The starting design is a nanobody with no well-defined placement on its target, the YfcL protein of Catenovulum agarivorans. All structures and binding effects described here come from computer prediction, not from experiment.

Target sequence: MADAQAYLDKIESKLDQLNETCSDDMLFVIGYLRGHIMLSAGYLEMDGQFEIEAINQATEASLNKAIEAGELEEQDQKYVWDLWAELTQL

Starting nanobody: QVQLVESGGGVVQAGGSLRLSCAASGSILSAPIEAWYRQAPGNVRRLVAAIDTKTGKTNYEDSVRGRFTISRDNAENTVSLQMNSLKPEDTAIYYCNVIFDLKGKFGFRSSWGQGTQVTVSS

The predicted pose of the binder on its target:
Amino acid sequence: MADAQAYLDKIESKLDQLNETCSDDMLFVIGYLRGHIMLSAGYLEMDGQFEIEAINQATEASLNKAIEAGELEEQDQKYVWDLWAELTQL
Amino acid sequence: QVQLVESGGGVVQAGGSLRLSCAASGSILSAPIEAWYRQAPGNVRRLVAAIDTKTGKTNYEDSVRGRFTISRDNAENTVSLQMNSLKPEDTAIYYCNVIFDLKGKFGFRSSWGQGTQVTVSS
Repeated sequence: MADAQAYLDKIESKLDQLNETCSDDMLFVIGYLRGHIMLSAGYLEMDGQFEIEAINQATEASLNKAIEAGELEEQDQKYVWDLWAELTQL
Repeated sequence: QVQLVESGGGVVQAGGSLRLSCAASGSILSAPIEAWYRQAPGNVRRLVAAIDTKTGKTNYEDSVRGRFTISRDNAENTVSLQMNSLKPEDTAIYYCNVIFDLKGKFGFRSSWGQGTQVTVSS
């Protein structure tokens, strides 16, 4: 519980920081990824399974499903996965 | 972006009640998860209550279950937290959190209010 919330707080702080200095293309990427992270974390909190590993797995599953559905062009897919890799190592 | 404005905080005696409200501004297409968090001094921000706006399913932190009720008014696009039987340990800054989809933009976003102080005196 406490560790997962601290993890999300670090992620959100990093995204807020990037949001202040990024290009317009990255504004979309940041918002897109933030939504997937927070939606996944929100549903895990609703189900009482609020842990870092679960959040990461749910986020990746959510992103994969959205990409399979054709929501992102290949360039944005790369940006999203690169940003996600950075966030998970905070 | 979307701005969230909390209201209803204040100072109350132990055993008392407060009702927090959160109003969203901006063009929101959908908001599947709405929540209240709180942050006591020296602690991380923690979930207090959440609501799934499609199904009405709710979840509560164990320490507030039975005392706090989260609700949504779909007509007004507001989420509220009714806090009863307040205790000094409920003292914190309370934040509204909304995960939402913006009109004309792709993907979900998360936004936080600036917080409202709740102080419960013994």

Residues are numbered sequentially along each chain, not by an antibody scheme. Substitutions are always in the binder, whose three variable loops are CDR1, CDR2 and CDR3.

## Candidate 1

Problem: How would predicted binding shift if the binder took on F106P/F108Y/R109F/S110D?

Solution: It would likely weaken. These CDR3 substitutions stiffen the loop and make it more negative, but neither version docks convincingly, so contacts offer no explanation. The starting design remains the running best.

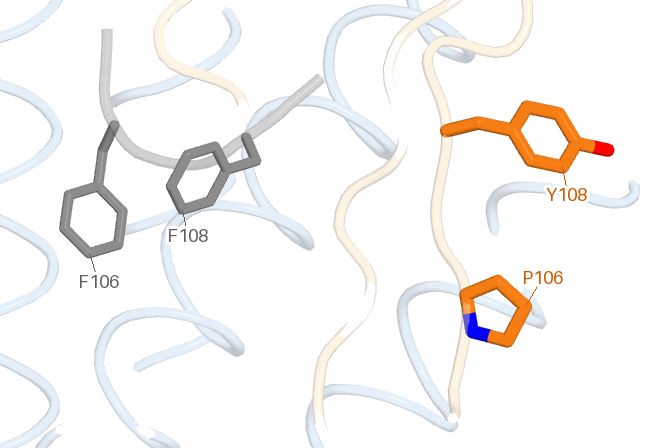
F108Y and F106P, with old side chains gray and new ones orange; target residues, blue elsewhere, are too distant to appear. Throughout, dashed lines are the polar contacts of just the one model drawn; the discussion ignores those that don't recur across predictions.

## Candidate 2

Problem: Does P32I/D52W/I99F/G107Y make this binder stickier to the target?

Solution: No, it is predicted to be less sticky. Adding greasy or aromatic bulk to all three loops still yields no reliable pose, and the set is dropped.

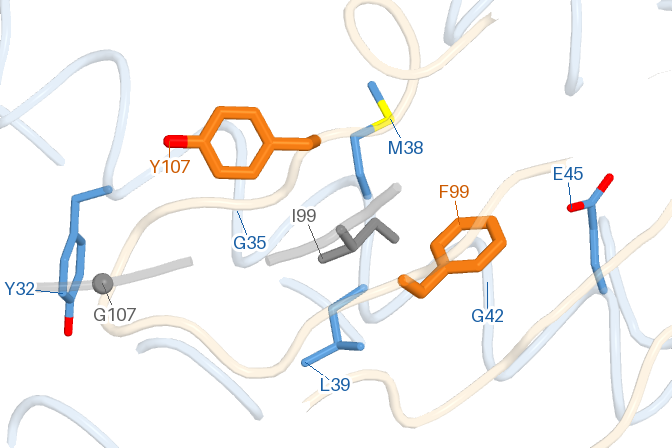
I99F and G107Y with target Y32, G35, M38 and L39.

## Candidate 3

Problem: Would the D52F/N59E variant be preferred over the running best for engaging the target?

Solution: No, the running best is expected to bind better. CDR2 trades one acid for a ring and gains another acid, but its placement stays too uncertain to say why this hurts.

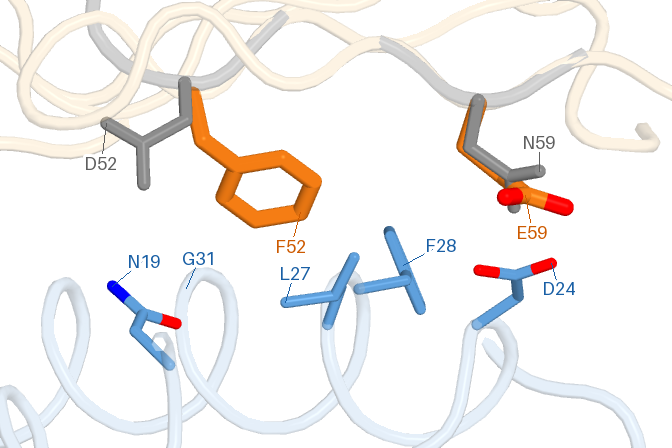
D52F and N59E with target N19, D24, L27 and F28.

## Candidate 4

Problem: Does I33Y/K54E/K105R/F106P leave predicted binding intact?

Solution: Yes, and it improves it greatly, becoming the running best. A defined pose emerges, with Y33 of CDR1 lying against target L39, G42, Y43 and M46. Glycine has no side chain, so G42 plausibly leaves room on the helix for a flat ring among hydrophobic neighbors. In CDR3, R105 rests on target F28, while P106 and CDR2's E54 make no lasting contact. No single substitution can take the credit.

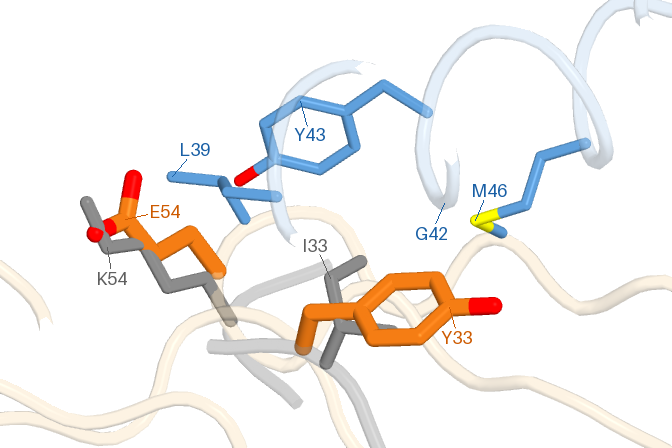
I33Y and K54E with target L39, G42, Y43 and M46.

## Candidate 5

Problem: Is P32D/Y33L/R105L/R109F bad news for binding?

Solution: No, the prediction is neutral, and the running best stands. Binder L33 keeps target G42 and M46 but loses L39 and Y43, which D32 only grazes, as proline did. L105 lets go of target F28, F109 exchanges contact with target G31 for a brush with G35, and binder S110 leaves target R34. A new hydrogen bond from framework Y37 to target E45 may offset these losses.

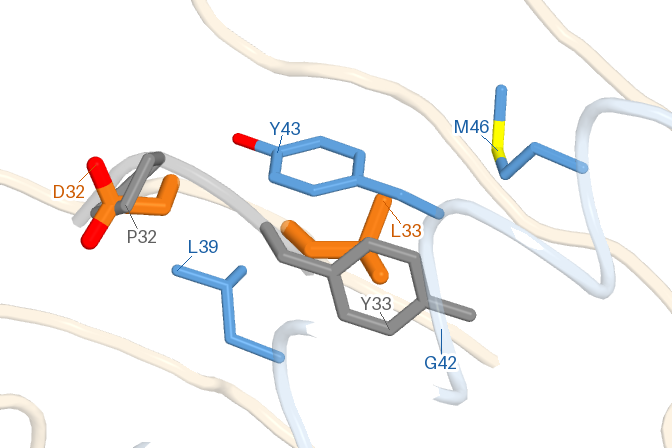
Y33L and P32D with target L39, G42, Y43 and M46.

## Candidate 6

Problem: What would A50L/N59L do to predicted binding?

Solution: It would likely weaken sharply, so the pair is discarded. Both original CDR2 residues lean on target M46, and N59 also hydrogen-bonds to the backbone of target E45. Leucine's side chain cannot make that bond and may crowd the space alanine occupies. The variant has no dependable pose.

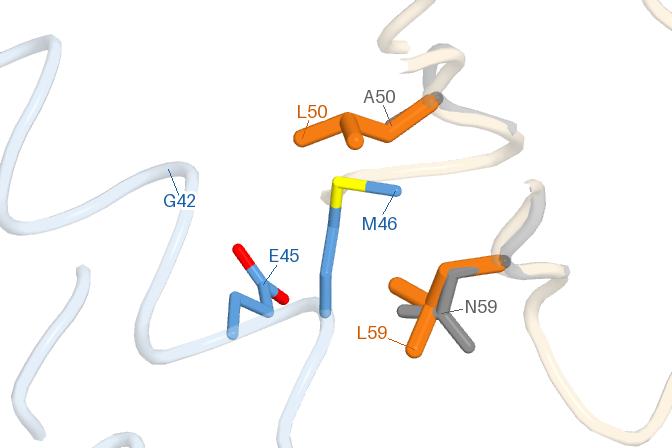
N59L and A50L with target G42, E45 and M46.

## Candidate 7

Problem: Does L29Y make the binder stickier?

Solution: No, it is modelled as about equally sticky and is not kept. Neither side chain at this CDR1 position holds onto the target, and binder Y33 loses its contact with target Y43 at no evident cost.

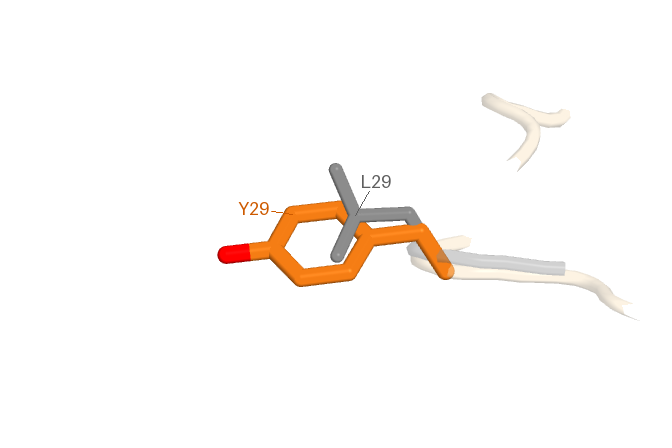
L29Y, with no target residue near enough to draw.

## Candidate 8

Problem: Would S30R/P32A be preferred over the running best?

Solution: Yes, it is predicted to bind better and takes over as the running best. In CDR1, position 30 makes no stable contact before or after, and A32 skims target L39 and Y43 as proline did. The gains lie elsewhere: framework V44 meets target A6, and binder P106 meets target F28. A more pliable loop or the added positive charge could be responsible.

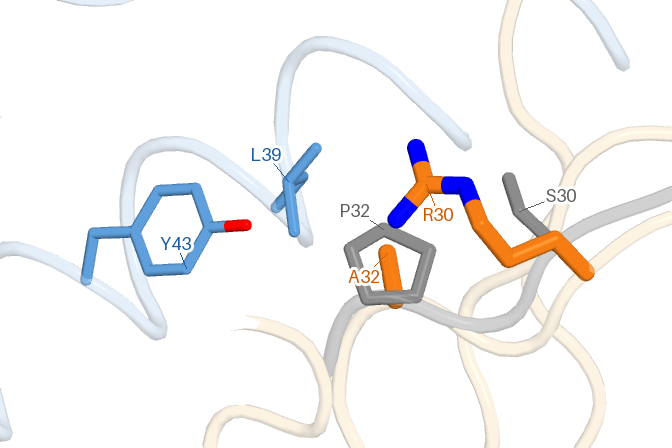
P32A and S30R with target L39 and Y43.

## Candidate 9

Problem: Does K103P leave binding intact?

Solution: No, it severely impairs predicted binding and is rejected. Neither residue engages the target steadily, yet nearby binder P106 loses target F28. Proline may bend CDR3 unfavorably, and it also removes a positive charge that could attract this acidic target.

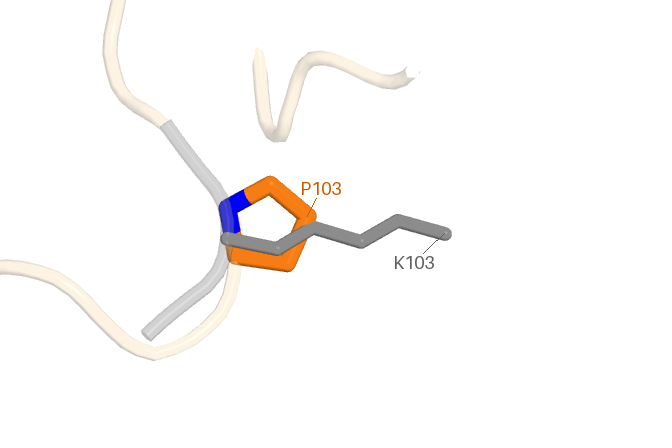
K103P, with no target residue close by.

## Candidate 10

Problem: Is S110W bad news for binding?

Solution: Yes, predicted binding suffers badly, and serine stays. This small CDR3 residue nestles against target R34 and M38. Tryptophan keeps only R34 and the binder docks differently, suggesting that the ring is too large for the spot.

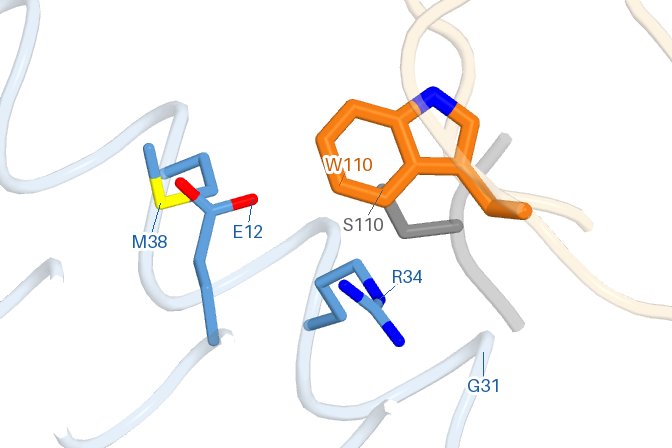
S110W with target E12, G31, R34 and M38.

## Candidate 11

Problem: How would predicted binding shift with D52K/I99F?

Solution: It would likely fall steeply, so neither is kept. In the running best, D52 of CDR2 sits against target M46, and I99 of CDR3 against target M38 and L39. The variant cannot be placed reliably; the charge reversal, the bulkier ring or both may spoil the fit.

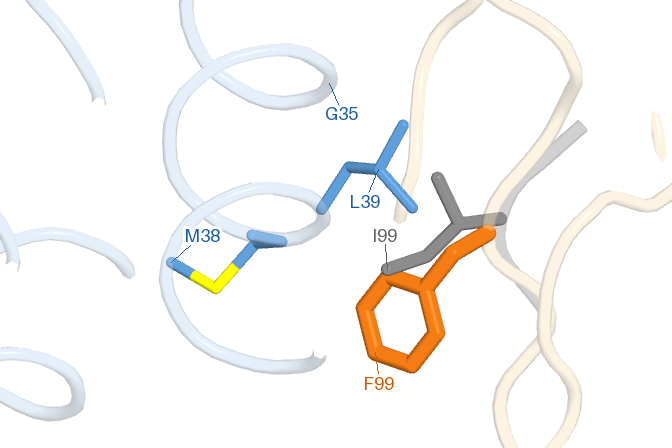
I99F with target G35, M38 and L39.

## Candidate 12

Problem: Does R109K make the binder stickier?

Solution: No, it is predicted to be far less sticky, and arginine stays. R109 in CDR3 lies over target G31, whereas the lysine variant has no settled pose despite its identical charge. Arginine's flat end may suit the exposed helix surface, which would fit with flat phenylalanine being tolerated among the substitutions of candidate 5.

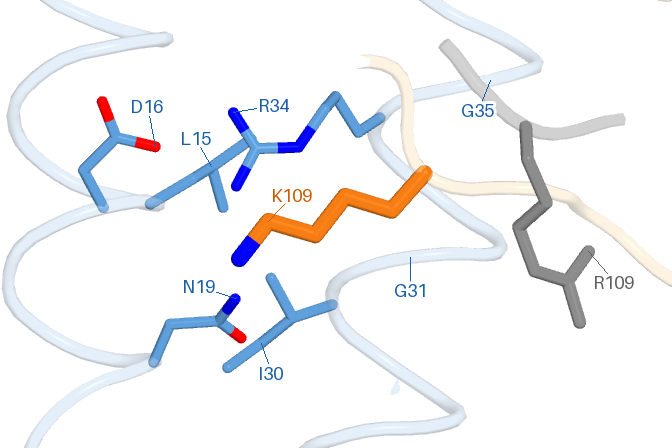
R109K with target D16, N19, G31 and R34.

## Candidate 13

Problem: Would A50M/S110I be preferred over the running best?

Solution: No, the running best is expected to bind far better. Binder A50 lightly touches target M46, and S110 fits against target R34 and M38. Enlarging both leaves no trustworthy pose, perhaps through crowding, though their effects cannot be separated.

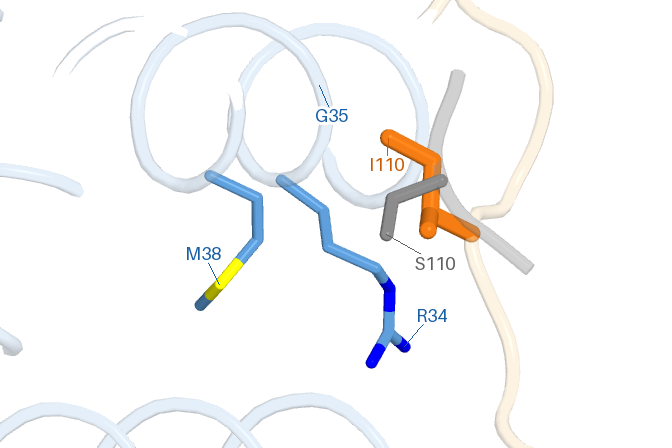
S110I with target R34, G35 and M38.

## Candidate 14

Problem: Does D101K leave predicted binding intact?

Solution: Yes, and it improves it greatly, giving a new running best. Contacts do not explain this: neither CDR3 residue touches the target consistently, and binder V44 even loses target A6. Replacing an acid with a base may improve long-range attraction to the negatively charged target, or alter the loop's shape.

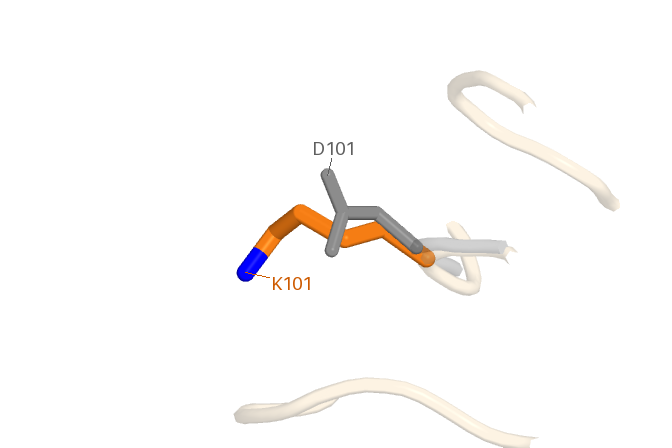
D101K, with no target residue within drawing range.

## Candidate 15

Problem: Is A32S bad news for binding?

Solution: Yes, predicted binding suffers, so alanine stays. Both CDR1 residues just brush target L39 and Y43, and binder D52 actually gains contact with Y43. The contacts leave the decline unexplained, and polarity alone is a doubtful cause, since candidate 5 carries aspartate here.

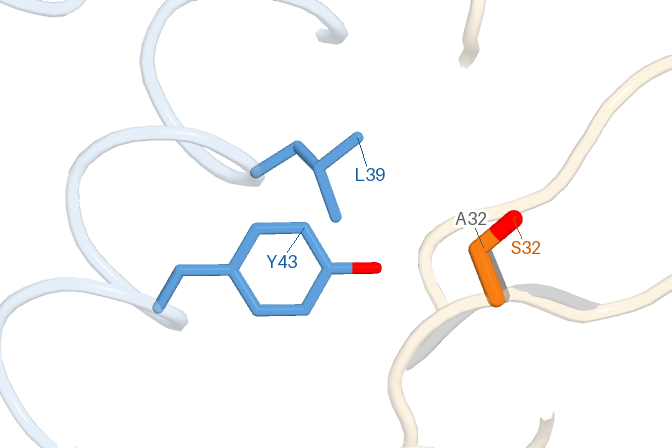
A32S with target L39 and Y43.

## Candidate 16

Problem: How would predicted binding respond to R105W/G107F?

Solution: It would likely weaken drastically, and the pair is set aside. In CDR3, R105 grazes target F28, and G107 grazes target Y32 and E71. With two large rings the pose becomes uncertain, possibly because they lack room or the loop needs glycine's flexibility.

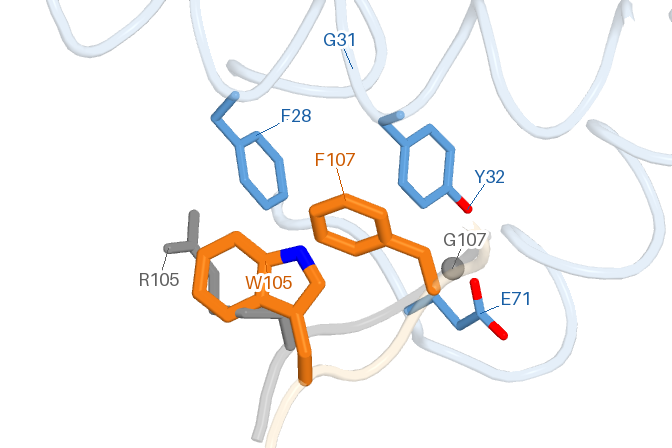
G107F and R105W with target F28, G31, Y32 and E71.

## Candidate 17

Problem: Does I51L/I99M make the binder stickier?

Solution: No, it is modelled as much less sticky and is dropped. I51 in CDR2 has only glancing contact with target M46, while binder I99 presses on target M38 and L39. Both replacements are hydrophobic, yet no clear pose survives, hinting that isoleucine's branched shape matters at one or both sites.

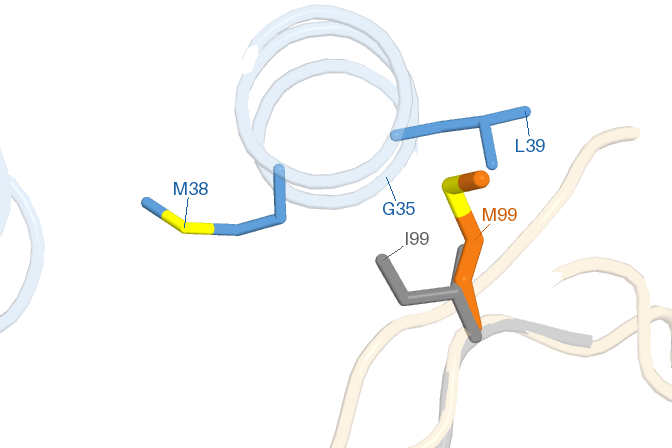
I99M with target G35, M38 and L39.

## Candidate 18

Problem: Would A32I/K57Q/I99Y/R109D be preferred over the running best?

Solution: No, the running best is predicted to bind far better. K57 in CDR2 contacts target M46 and forms a salt bridge with target D47, which glutamine cannot do. The other substitutions put an acid where R109 covers target G31 and Y32, and add bulk at positions 32 and 99, near target L39. Docking becomes unreliable, and any of the four could contribute.

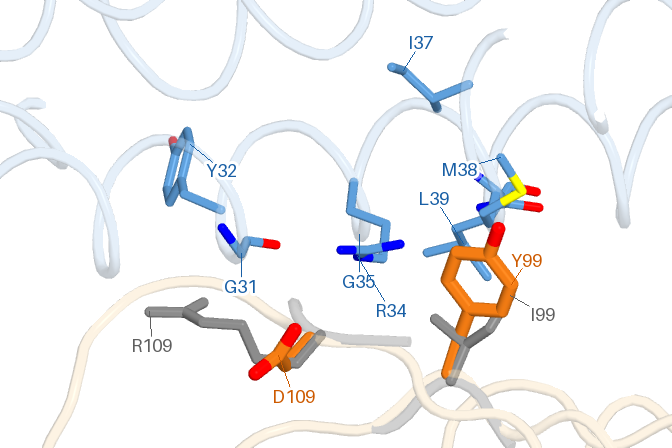
I99Y and R109D with target G31, Y32, R34, M38 and L39.

## What the target wants

Candidate 14 is the best design overall. It carries S30R/P32A/I33Y/K54E/D101K/K105R/F106P and is predicted to bind far better than the start, with a confidently modelled interface.

Final sequence: QVQLVESGGGVVQAGGSLRLSCAASGSILRAAYEAWYRQAPGNVRRLVAAIDTETGKTNYEDSVRGRFTISRDNAENTVSLQMNSLKPEDTAIYYCNVIFKLKGRPGFRSSWGQGTQVTVSS

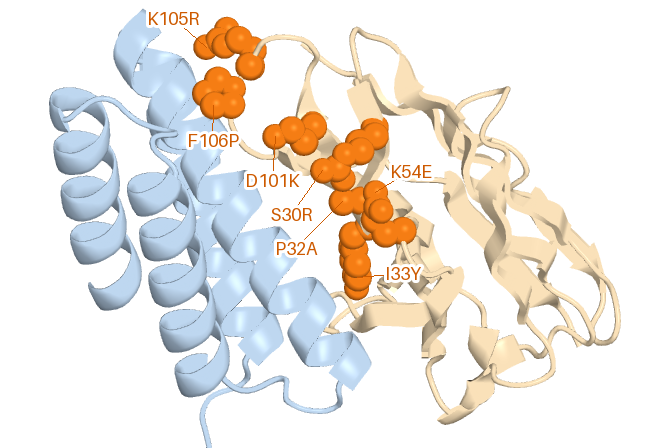
The final complex, with the target pale blue, the binder pale orange and side chains that differ from the start as orange spheres.

The predictions favor covering the target's helical surface from F28 to D47, with flat side chains over its glycines. Binder Y33 covers target G42 and its hydrophobic neighbors, although leucine is tolerated there in one combination. Binder F108 covers target G35 and L39, and R109 covers target G31 and Y32. Close packing comes from branched I99 against target M38 and L39, small S110 against target R34 and M38, and P106 against target F28 and E71.

Polar partners suit the edges. Binder D52, K57 and N59 surround target M46, with K57 pairing with target D47 and N59 bonding to the backbone of target E45. From the framework, R46 forms a salt bridge with target D3, W112 hydrogen-bonds to target E12, and V44 and L47 rest on target Q5 and E45, respectively. With little or no contact, the models prefer lysine to aspartate at binder position 101 and alanine to serine at 32.

The predictions argue against tryptophan at binder position 110, lysine at 109 and proline at 103. Enlarging A50 or G107, or replacing D52, K57, N59 or I99, also looks risky, though those substitutions appear only in combinations.